# Tuning a minibinder against GDP-mannose pyrophosphatase

The target is a GDP-mannose pyrophosphatase from Cytophagales, possibly a single domain of it.

Target sequence: MHPMNIKGEEILHKGFYTFKKLLVDYKGETLEREQIDIGRVAAALVYNTQRNTYLLVKQYRFGAGQPLQEIVAGMVDNRQNDPQQTIRKEVEEETGYRVDRLEQLMDFYPSPGASTEKVYLYYAEVSQKTAEGVGLIRSMKR

Starting design: SISEAARVLEDFKENAEKFSANARLFALALVLKEAREKGSEKAEEAAEKAKEIFISGDFDSVSGRVDFLEKAIELLKAIDS

Predicted structure:
């Protein structure tokens, strides 16, 4: 079995994200692989237990060139280092609802071949609106 | 309820082009949440299958997202069977 070993990296651009090139040893050759260093993301399926609706946010995505409807998500602050606290705050900020219950469902890497991003997926229940949210919210009602 | 969840996923399927590739997270989270609430062995099997399909899948196309949504709906119904 031929192990793949990262021998080094070259930073190609350092902005909000870091774009880099990995130098990888594989089967006796040195290969180059591009990688976007993103970090950790917390995301939540949000359910309003009073209205019996799911809440999504509508957000313009440059990669699609259009608004898309997605679950609530936010970047985990390195200083906080707490995905649960991150998503609790993000849900309250986007929707204006206080989080009544929060449960982690899983974590995973959405695109490990291209990025370092890790997603922590939660289920959140809300009921009482305590503020106007800052997000463009779509309620999925029956 | 599982029937309500399935109806929400049918709406996603009908409008799949308006959702990002990561809208699969909605369907996955829904299956996982409903399975955890049910707590049966069938529910646990459905949850594990949902994770396997999600982790191994390639969902960059609209047809791929529709295929995943159809599987998620089947898994939801299996939880309730």
């Amino acid at each position: 079995m031929h192990p793949m070993n990262i021998k080094g990296e070259e930073i190609l651009h350092k902005g909000f994200y870091t774009f880099k090139k990995l130098l990888v040893d594989y089967k006796g050759e040195t290969l180059e692989r591009e990688q976007i260093d993103i970090g950790r993301v917390a995301a939540a399926l949000v359910y309003n237990t009073q209205r019996n609706t799911y809440l999504l946010v509508k957000q313009y995505r440059f990669g699609a060139g259009q608004p898309l409807q997605e679950i609530v998500a936010g970047m985990v602050d390195n200083r906080q280092n707490d995905p649960q606290q991150t998503i609790r705050k993000e849900v309250e900020e986007e929707t204006g609802y206080r989080v009544d219950r929060l449960e982690q469902l899983m974590d995973f890497y959405p695109s490990p071949g291209a990025s370092t991003e890790k997603v922590y997926l939660y289920y959140a229940e809300v009921s009482q609106k305590t503020a106007e949210g800052v997000g463009l919210i779509r309620s999925m009602k029956r | 309820s599982i029937s309500e969840a399935a109806r929400v996923l049918e709406d996603f399927k009908e409008n799949a082009e308006k959702f990002s590739a990561n809208a699969r997270l909605f369907a996955l989270a829904l299956v996982l949440k409903e399975a955890r609430e049910k707590g049966s062995e069938k529910a646990e099997e459905a949850a594990e299958k949902a994770k396997e399909i999600f982790i191994s899948g390639d969902f960059d196309s609209v047809s791929g997202r529709v295929d995943f949504l159809e599987k998620a709906i089947e898994l939801l119904k299996a939880i309730d069977s």

The starting design is an 81-residue helical minibinder. Its helix 2 lies across the target's strands, setting Leu25, Phe26, Leu28, Ala29, Leu30 and Leu32 against a largely hydrophobic surface that includes target Leu45, Tyr54, Leu56, Ile71, Met106 and Leu121. Helix 1 and the following loop reach target Met140, Arg142 and Leu68 through Glu70, while helix 3 touches target Met106 and Phe108.

All structures and binding effects here are computed, not measured. Each step mutates the parent, the best binder so far.

## Step 1: Phe26Leu, Leu30Tyr, Glu34Tyr

Problem: What happens when helix 2 takes Phe26Leu, Leu30Tyr and Glu34Tyr together?

Solution: Predicted binding is much weaker, and the parent stays. In the parent, Phe26 lies against target Leu45, Tyr54, Leu56 and Ile71, Leu30 shares Leu45 and Tyr54, and Glu34 only grazes Tyr54. The mutant cannot be placed reliably on the target. Reshaping this hydrophobic patch may spoil the fit, but no single mutation can be blamed.

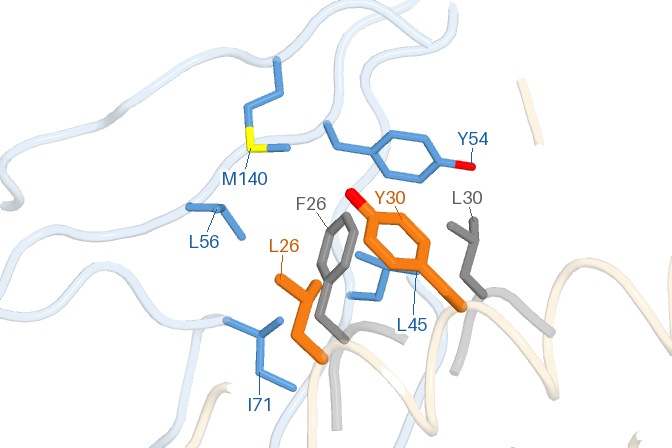
Phe26Leu and Leu30Tyr near target Leu45, Tyr54, Leu56 and Ile71, with old side chains gray, new ones orange and target residues blue. These views use one predicted model apiece and draw its polar contacts as dashes; the discussion ignores those that don't recur across predictions.

## Step 2: Phe26Met

Problem: How does Phe26Met fare alone in helix 2?

Solution: Predicted binding is about the same, so the parent stands. Methionine keeps the ring's contacts with target Leu45, Tyr54, Leu56 and Ile71, although binder Glu4 loses its salt bridge to target Arg142. A long, flexible hydrophobic chain can apparently substitute here.

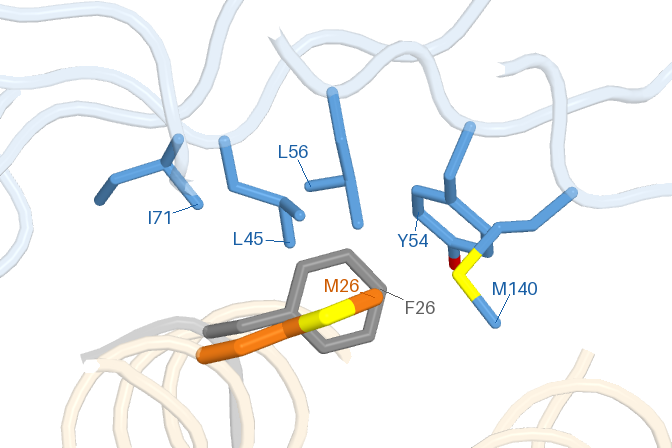
Phe26Met with target Leu45, Tyr54, Leu56 and Ile71.

## Step 3: Glu4Gln

Problem: Glu4Gln removes a charge from helix 1. What follows?

Solution: Predicted binding is stronger, and this design becomes the parent. Glutamine gives up the salt bridge to target Arg142 but still rests against it, and hydrogen-bonds to target Tyr47 and the Asn52 backbone. Unlike a carboxylate, an amide can donate hydrogen bonds, which may suit this edge. Elsewhere, binder Asn22 gains a hydrogen bond to target Glu70, while binder Val8 eases off target Tyr54.

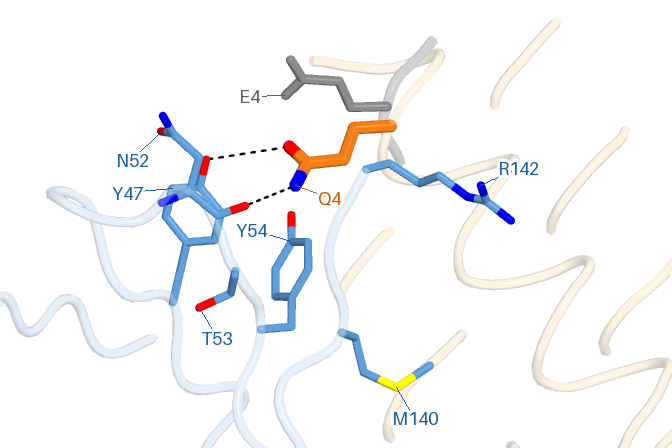
Glu4Gln with target Tyr47, Asn52, Tyr54 and Arg142.

## Step 4: Val8Ala, Phe12Ile, Lys18Asn

Problem: What do Val8Ala, Phe12Ile and Lys18Asn do in helix 1?

Solution: Predicted binding hardly changes, and none is kept. Ala8 settles against target Tyr54, which valine only brushed. Ile12 retains target Met140 but loses Leu56, which binder Phe19 picks up. Where Lys18 skimmed target Leu68, Asn18 makes a backbone-to-backbone hydrogen bond with target Gln69. Gains and losses may cancel.

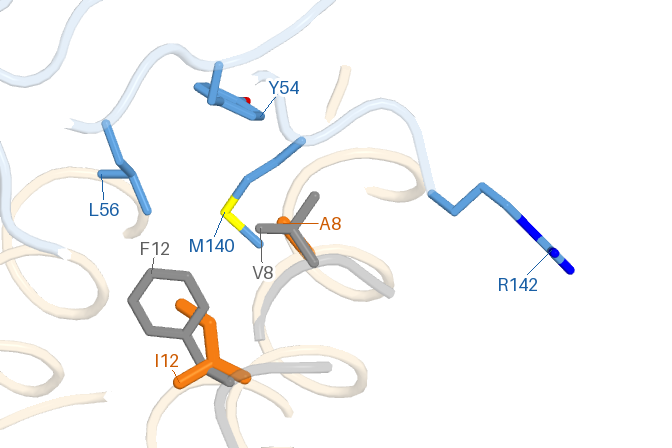
Val8Ala and Phe12Ile with target Tyr54, Leu56 and Met140.

## Step 5: Asp11Ile, Leu30Tyr, Arg36Tyr

Problem: What comes of Asp11Ile in helix 1 with Leu30Tyr and Arg36Tyr in helix 2?

Solution: The result is much weaker predicted binding, leaving the parent in place. Ile11, like the aspartate, has little contact. Tyr30 hydrogen-bonds to target Tyr54 but leaves Leu45. Tyr36 bonds to the target's Leu105 backbone, giving up arginine's salt bridge to target Glu103 and its bond to the Gln104 backbone. Binder Gln4 also loses its hydrogen bonds. Lost hydrophobic packing and charge pairing could both contribute.

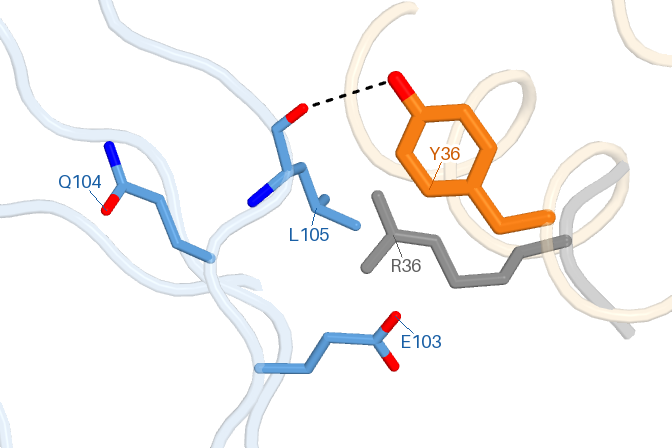
Arg36Tyr with target Glu103, Gln104 and Leu105.

## Step 6: Phe54His, Ile55Leu

Problem: How does helix 3 respond to Phe54His and Ile55Leu?

Solution: Binding is predicted to be stronger, and both mutations carry forward. Binder His54 leans on target Phe108, as the phenylalanine did. Binder Leu55 now joins it, whereas isoleucine made no lasting contact. Fuller coverage of the target's ring may outweigh binder Asn22 losing target Glu70 and binder Leu25 losing target Leu121, though neither mutation is tested alone.

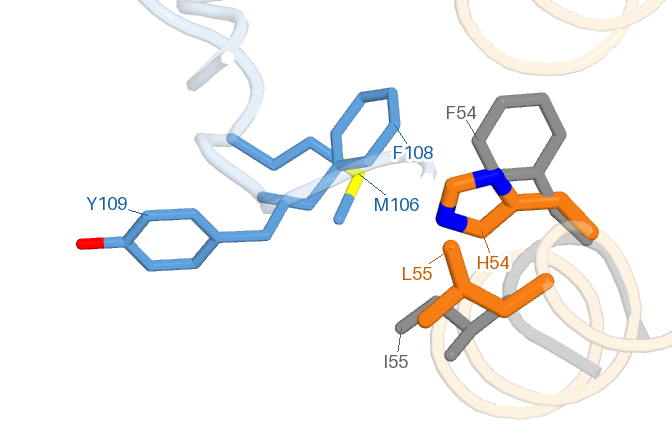
Binder Phe54His and Ile55Leu with target Met106, Phe108 and Tyr109.

## Step 7: Gln4Glu, Leu30Met

Problem: What if Gln4Glu restores the helix 1 charge while helix 2 takes Leu30Met?

Solution: Predicted binding stays about level, and the parent is retained. Met30 covers target Leu45 and Tyr54 as leucine does, consistent with their similar size and hydrophobicity. Glu4 loses the hydrogen bonds to target Tyr47 and Asn52, and binder Lys33 loses its bond to target Tyr54. Glutamine's earlier advantage may therefore depend on context, or be offset here by methionine.

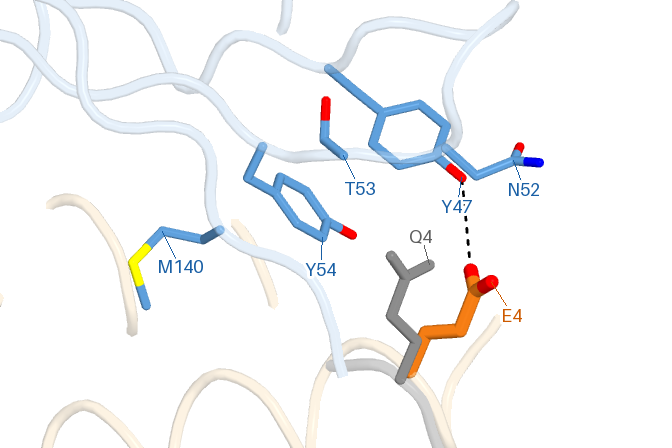
Gln4Glu with target Tyr47, Asn52 and Tyr54.

## Step 8: Leu30Ala, Leu32Gln

Problem: What is the effect of Leu30Ala with Leu32Gln in helix 2?

Solution: Predicted binding becomes much weaker, so both are dropped. Ala30 loses target Tyr54 and scarcely reaches Leu45. Gln32 still meets target Leu105 and Met106, but brings a polar amide to these nonpolar side chains. Binder Asp11 also loses its salt bridge to target Arg138, and binder Lys18 its backbone bond to target Gln69. Either helix 2 mutation could be costly.

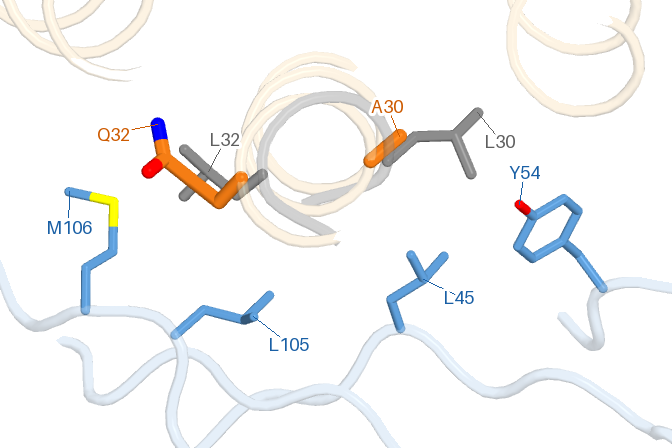
Leu30Ala and Leu32Gln with target Leu45, Tyr54, Leu105 and Met106.

## Step 9: Leu30Gln

Problem: What does Leu30Gln do by itself in helix 2?

Solution: Much weaker binding is predicted, and the parent stays. Glutamine keeps leucine's contacts with target Leu45 and Tyr54, even adding a hydrogen bond to Tyr54, while binder Asp11 and Lys18 suffer the same losses as in step 8. That bond probably cannot repay the cost of burying an amide. With the tyrosine, alanine and methionine variants, this suggests that position 30 needs a medium-sized nonpolar side chain.

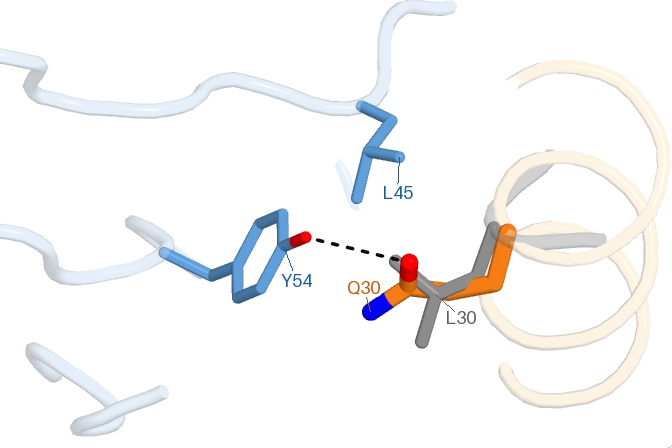
Leu30Gln with target Leu45 and Tyr54.

## Step 10: Glu37Tyr

Problem: How does Glu37Tyr, farther along helix 2, compare with the parent?

Solution: Predicted binding is essentially unchanged, and the mutation is not kept. Glutamate sits near the like charge of target Glu125. Tyrosine removes that pairing, hydrogen-bonds to target Arg101 and Glu125, and lies against Arg101 and Tyr123. These favorable-looking contacts do not explain the flat result.

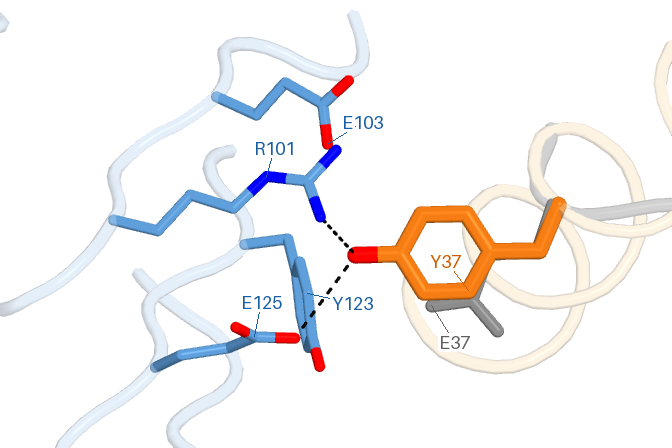
Glu37Tyr with target Arg101, Tyr123 and Glu125.

## Step 11: Phe26Val, Lys51Tyr

Problem: What results from Phe26Val in helix 2 and Lys51Tyr in helix 3?

Solution: Predicted binding is weaker, so the parent holds. Val26 touches only target Ile71, abandoning Leu45, Tyr54 and Leu56. Tyr51 keeps lysine's contact with target Met106 and adds Phe108, but binder Leu55 loses that ring. Valine may be too short for a space that phenylalanine and methionine span, though the tyrosine could share the blame.

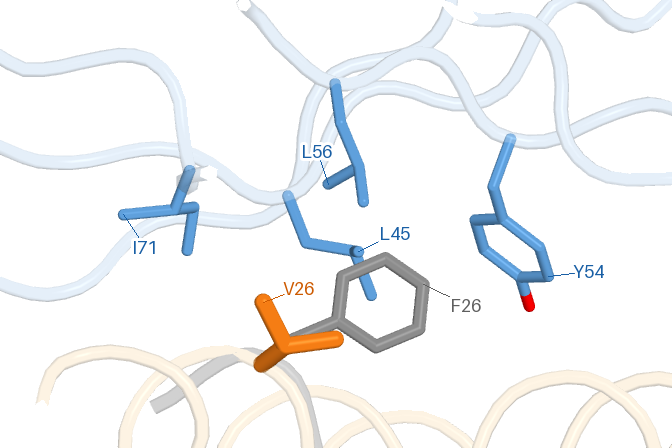
Phe26Val with target Leu45, Tyr54, Leu56 and Ile71.

## Step 12: Lys18Gln, Ala29Tyr, Lys33Val

Problem: What happens with Lys18Gln in helix 1 plus Ala29Tyr and Lys33Val in helix 2?

Solution: Predicted binding is far weaker, and all are discarded. In the parent, Lys18 bonds through its backbone to target Gln69, Ala29 nestles against target Leu45 and Leu121, and Lys33 hydrogen-bonds to target Tyr54 while lying along Tyr123. The mutant yields no trustworthy bound arrangement. Crowding by tyrosine in alanine's small space is a plausible but unisolated cause.

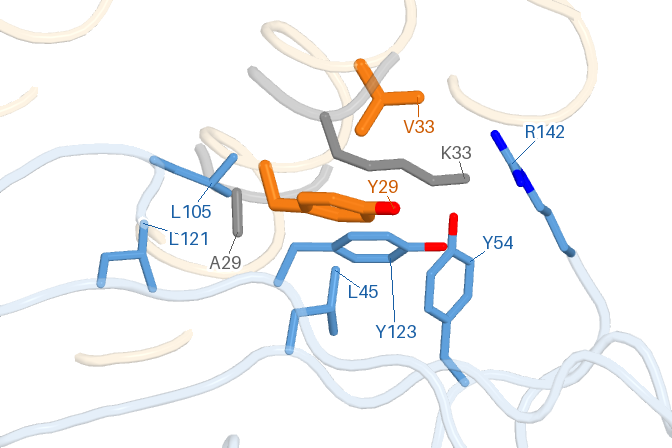
Ala29Tyr and Lys33Val near target Leu45, Tyr54, Leu121 and Tyr123.

## Step 13: Lys18Ser, Ala21Pro, Ala23Ile

Problem: What do Lys18Ser in helix 1 and Ala21Pro and Ala23Ile in helix 2 do?

Solution: Predicted binding grows stronger, making this the new parent. Ser18 keeps the backbone bond to target Gln69 and adds a further hydrogen bond to it. Ile23 reaches target Leu56, where alanine had no stable contact. Position 21 stays off the target, though proline may stiffen the helix's start. Binder Glu17, Ser20 and Asn22 gain backbone-mediated bonds to target Gln66, Gln69 and Ile71 respectively, while Ser20 loses its bond to target Glu70. The segment seems better fastened, but the credit cannot be divided.

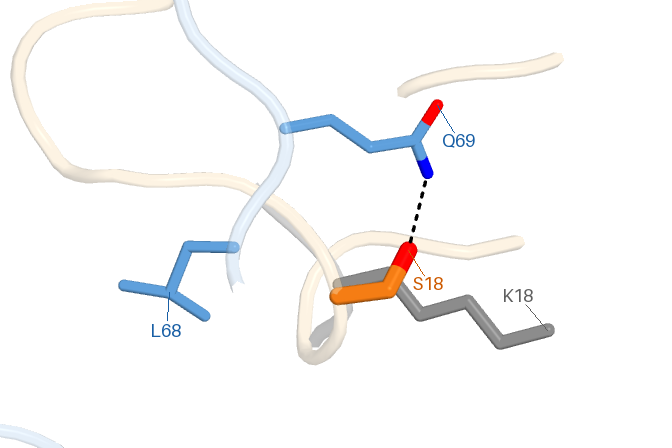
Lys18Ser with target Leu68 and Gln69.

## Step 14: Lys49Glu, Val62Ile

Problem: What is the effect of Lys49Glu in helix 3 and Val62Ile in helix 4?

Solution: There is no appreciable change in predicted binding, and the parent remains. Neither position has a persistent target contact before or after, which probably explains why the charge reversal and added bulk pass unnoticed.

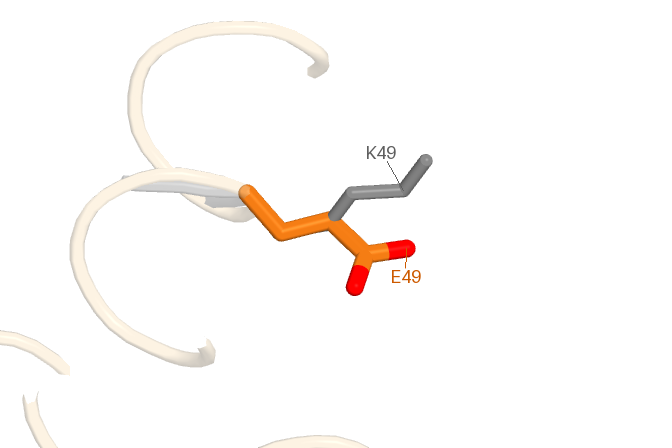
Lys49Glu, with no target residue close enough to draw.

## Step 15: Val8Ala, Phe26Met

Problem: How does Val8Ala in helix 1 combine with Phe26Met in helix 2?

Solution: The pair gives weaker predicted binding and is set aside. Ala8 trades valine's contact with target Met140 for Tyr54, while Met26 keeps phenylalanine's partners. Binder Asn22 and Lys33 lose their hydrogen bonds to target Ile71 and Tyr54, although binder Ser20 regains its bond to target Glu70. Each mutation appeared earlier in a neutral step, so tolerance seems to depend on the surrounding sequence.

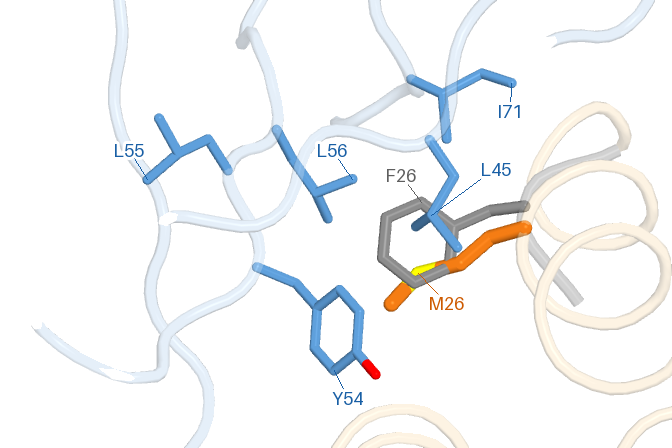
Phe26Met with target Leu45, Tyr54, Leu56 and Ile71.

## Step 16: Lys33Arg

Problem: What does the conservative Lys33Arg do in helix 2?

Solution: Predicted binding is much the same, so lysine stays. Arginine still lies along target Tyr123 but lacks lysine's hydrogen bond to target Tyr54. That bond appears dispensable when a long, positive side chain remains.

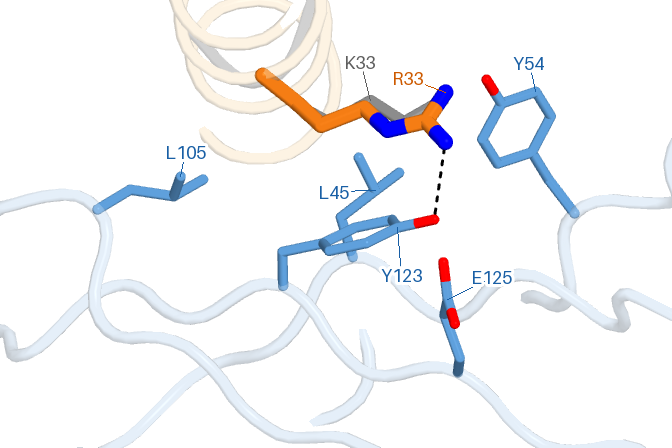
Lys33Arg with target Tyr54, Tyr123 and Glu125.

## The final design

The best design comes from step 13 and carries Glu4Gln, Lys18Ser, Ala21Pro, Ala23Ile, Phe54His and Ile55Leu. Its interface is modelled with confidence, and its predicted binding is much stronger than the starting design's.

Final sequence: SISQAARVLEDFKENAESFSPNIRLFALALVLKEAREKGSEKAEEAAEKAKEIHLSGDFDSVSGRVDFLEKAIELLKAIDS

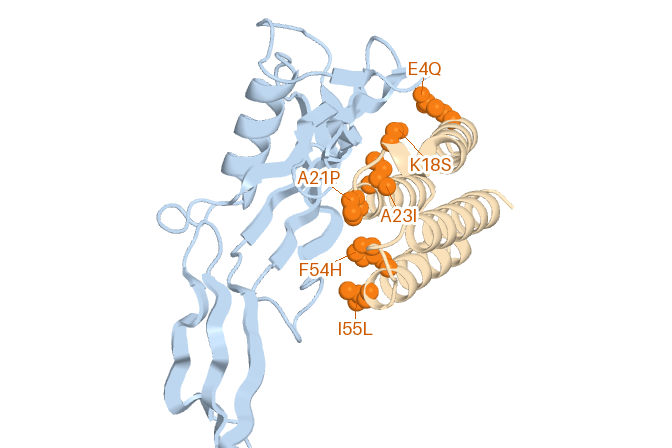
The final complex, with the target pale blue, the binder pale orange and side chains that differ from the start as orange spheres.

## What this target wants

The predictions favor a hydrophobic helix 2 across the target's strands. The clearest need is at binder position 30, where leucine or methionine covers target Leu45 and Tyr54. Position 26 suits phenylalanine, with methionine tolerated only in some contexts. Small Ala29 and the leucines at 25, 28 and 32 complete this face.

Around it, the favored design places binder Gln4 by target Asn52, Val8 and Phe12 on target Met140, Ile23 on target Leu56, and His54 and Leu55 on target Phe108. Binder residues 17 to 22 hydrogen-bond along target Gln66 to Ile71, largely through backbone. Binder Asp11 and Arg36 pair with target Arg138 and Glu103, and position 33 accepts lysine or arginine.

The predictions argue most directly against polar glutamine at binder position 30. From combined mutations, they also caution against alanine or tyrosine there, shorter branched side chains at 26, bulk at 29, polarity at 32 and removing the charge at 36. An extra hydrogen bond is not expected to rescue a poor hydrophobic fit.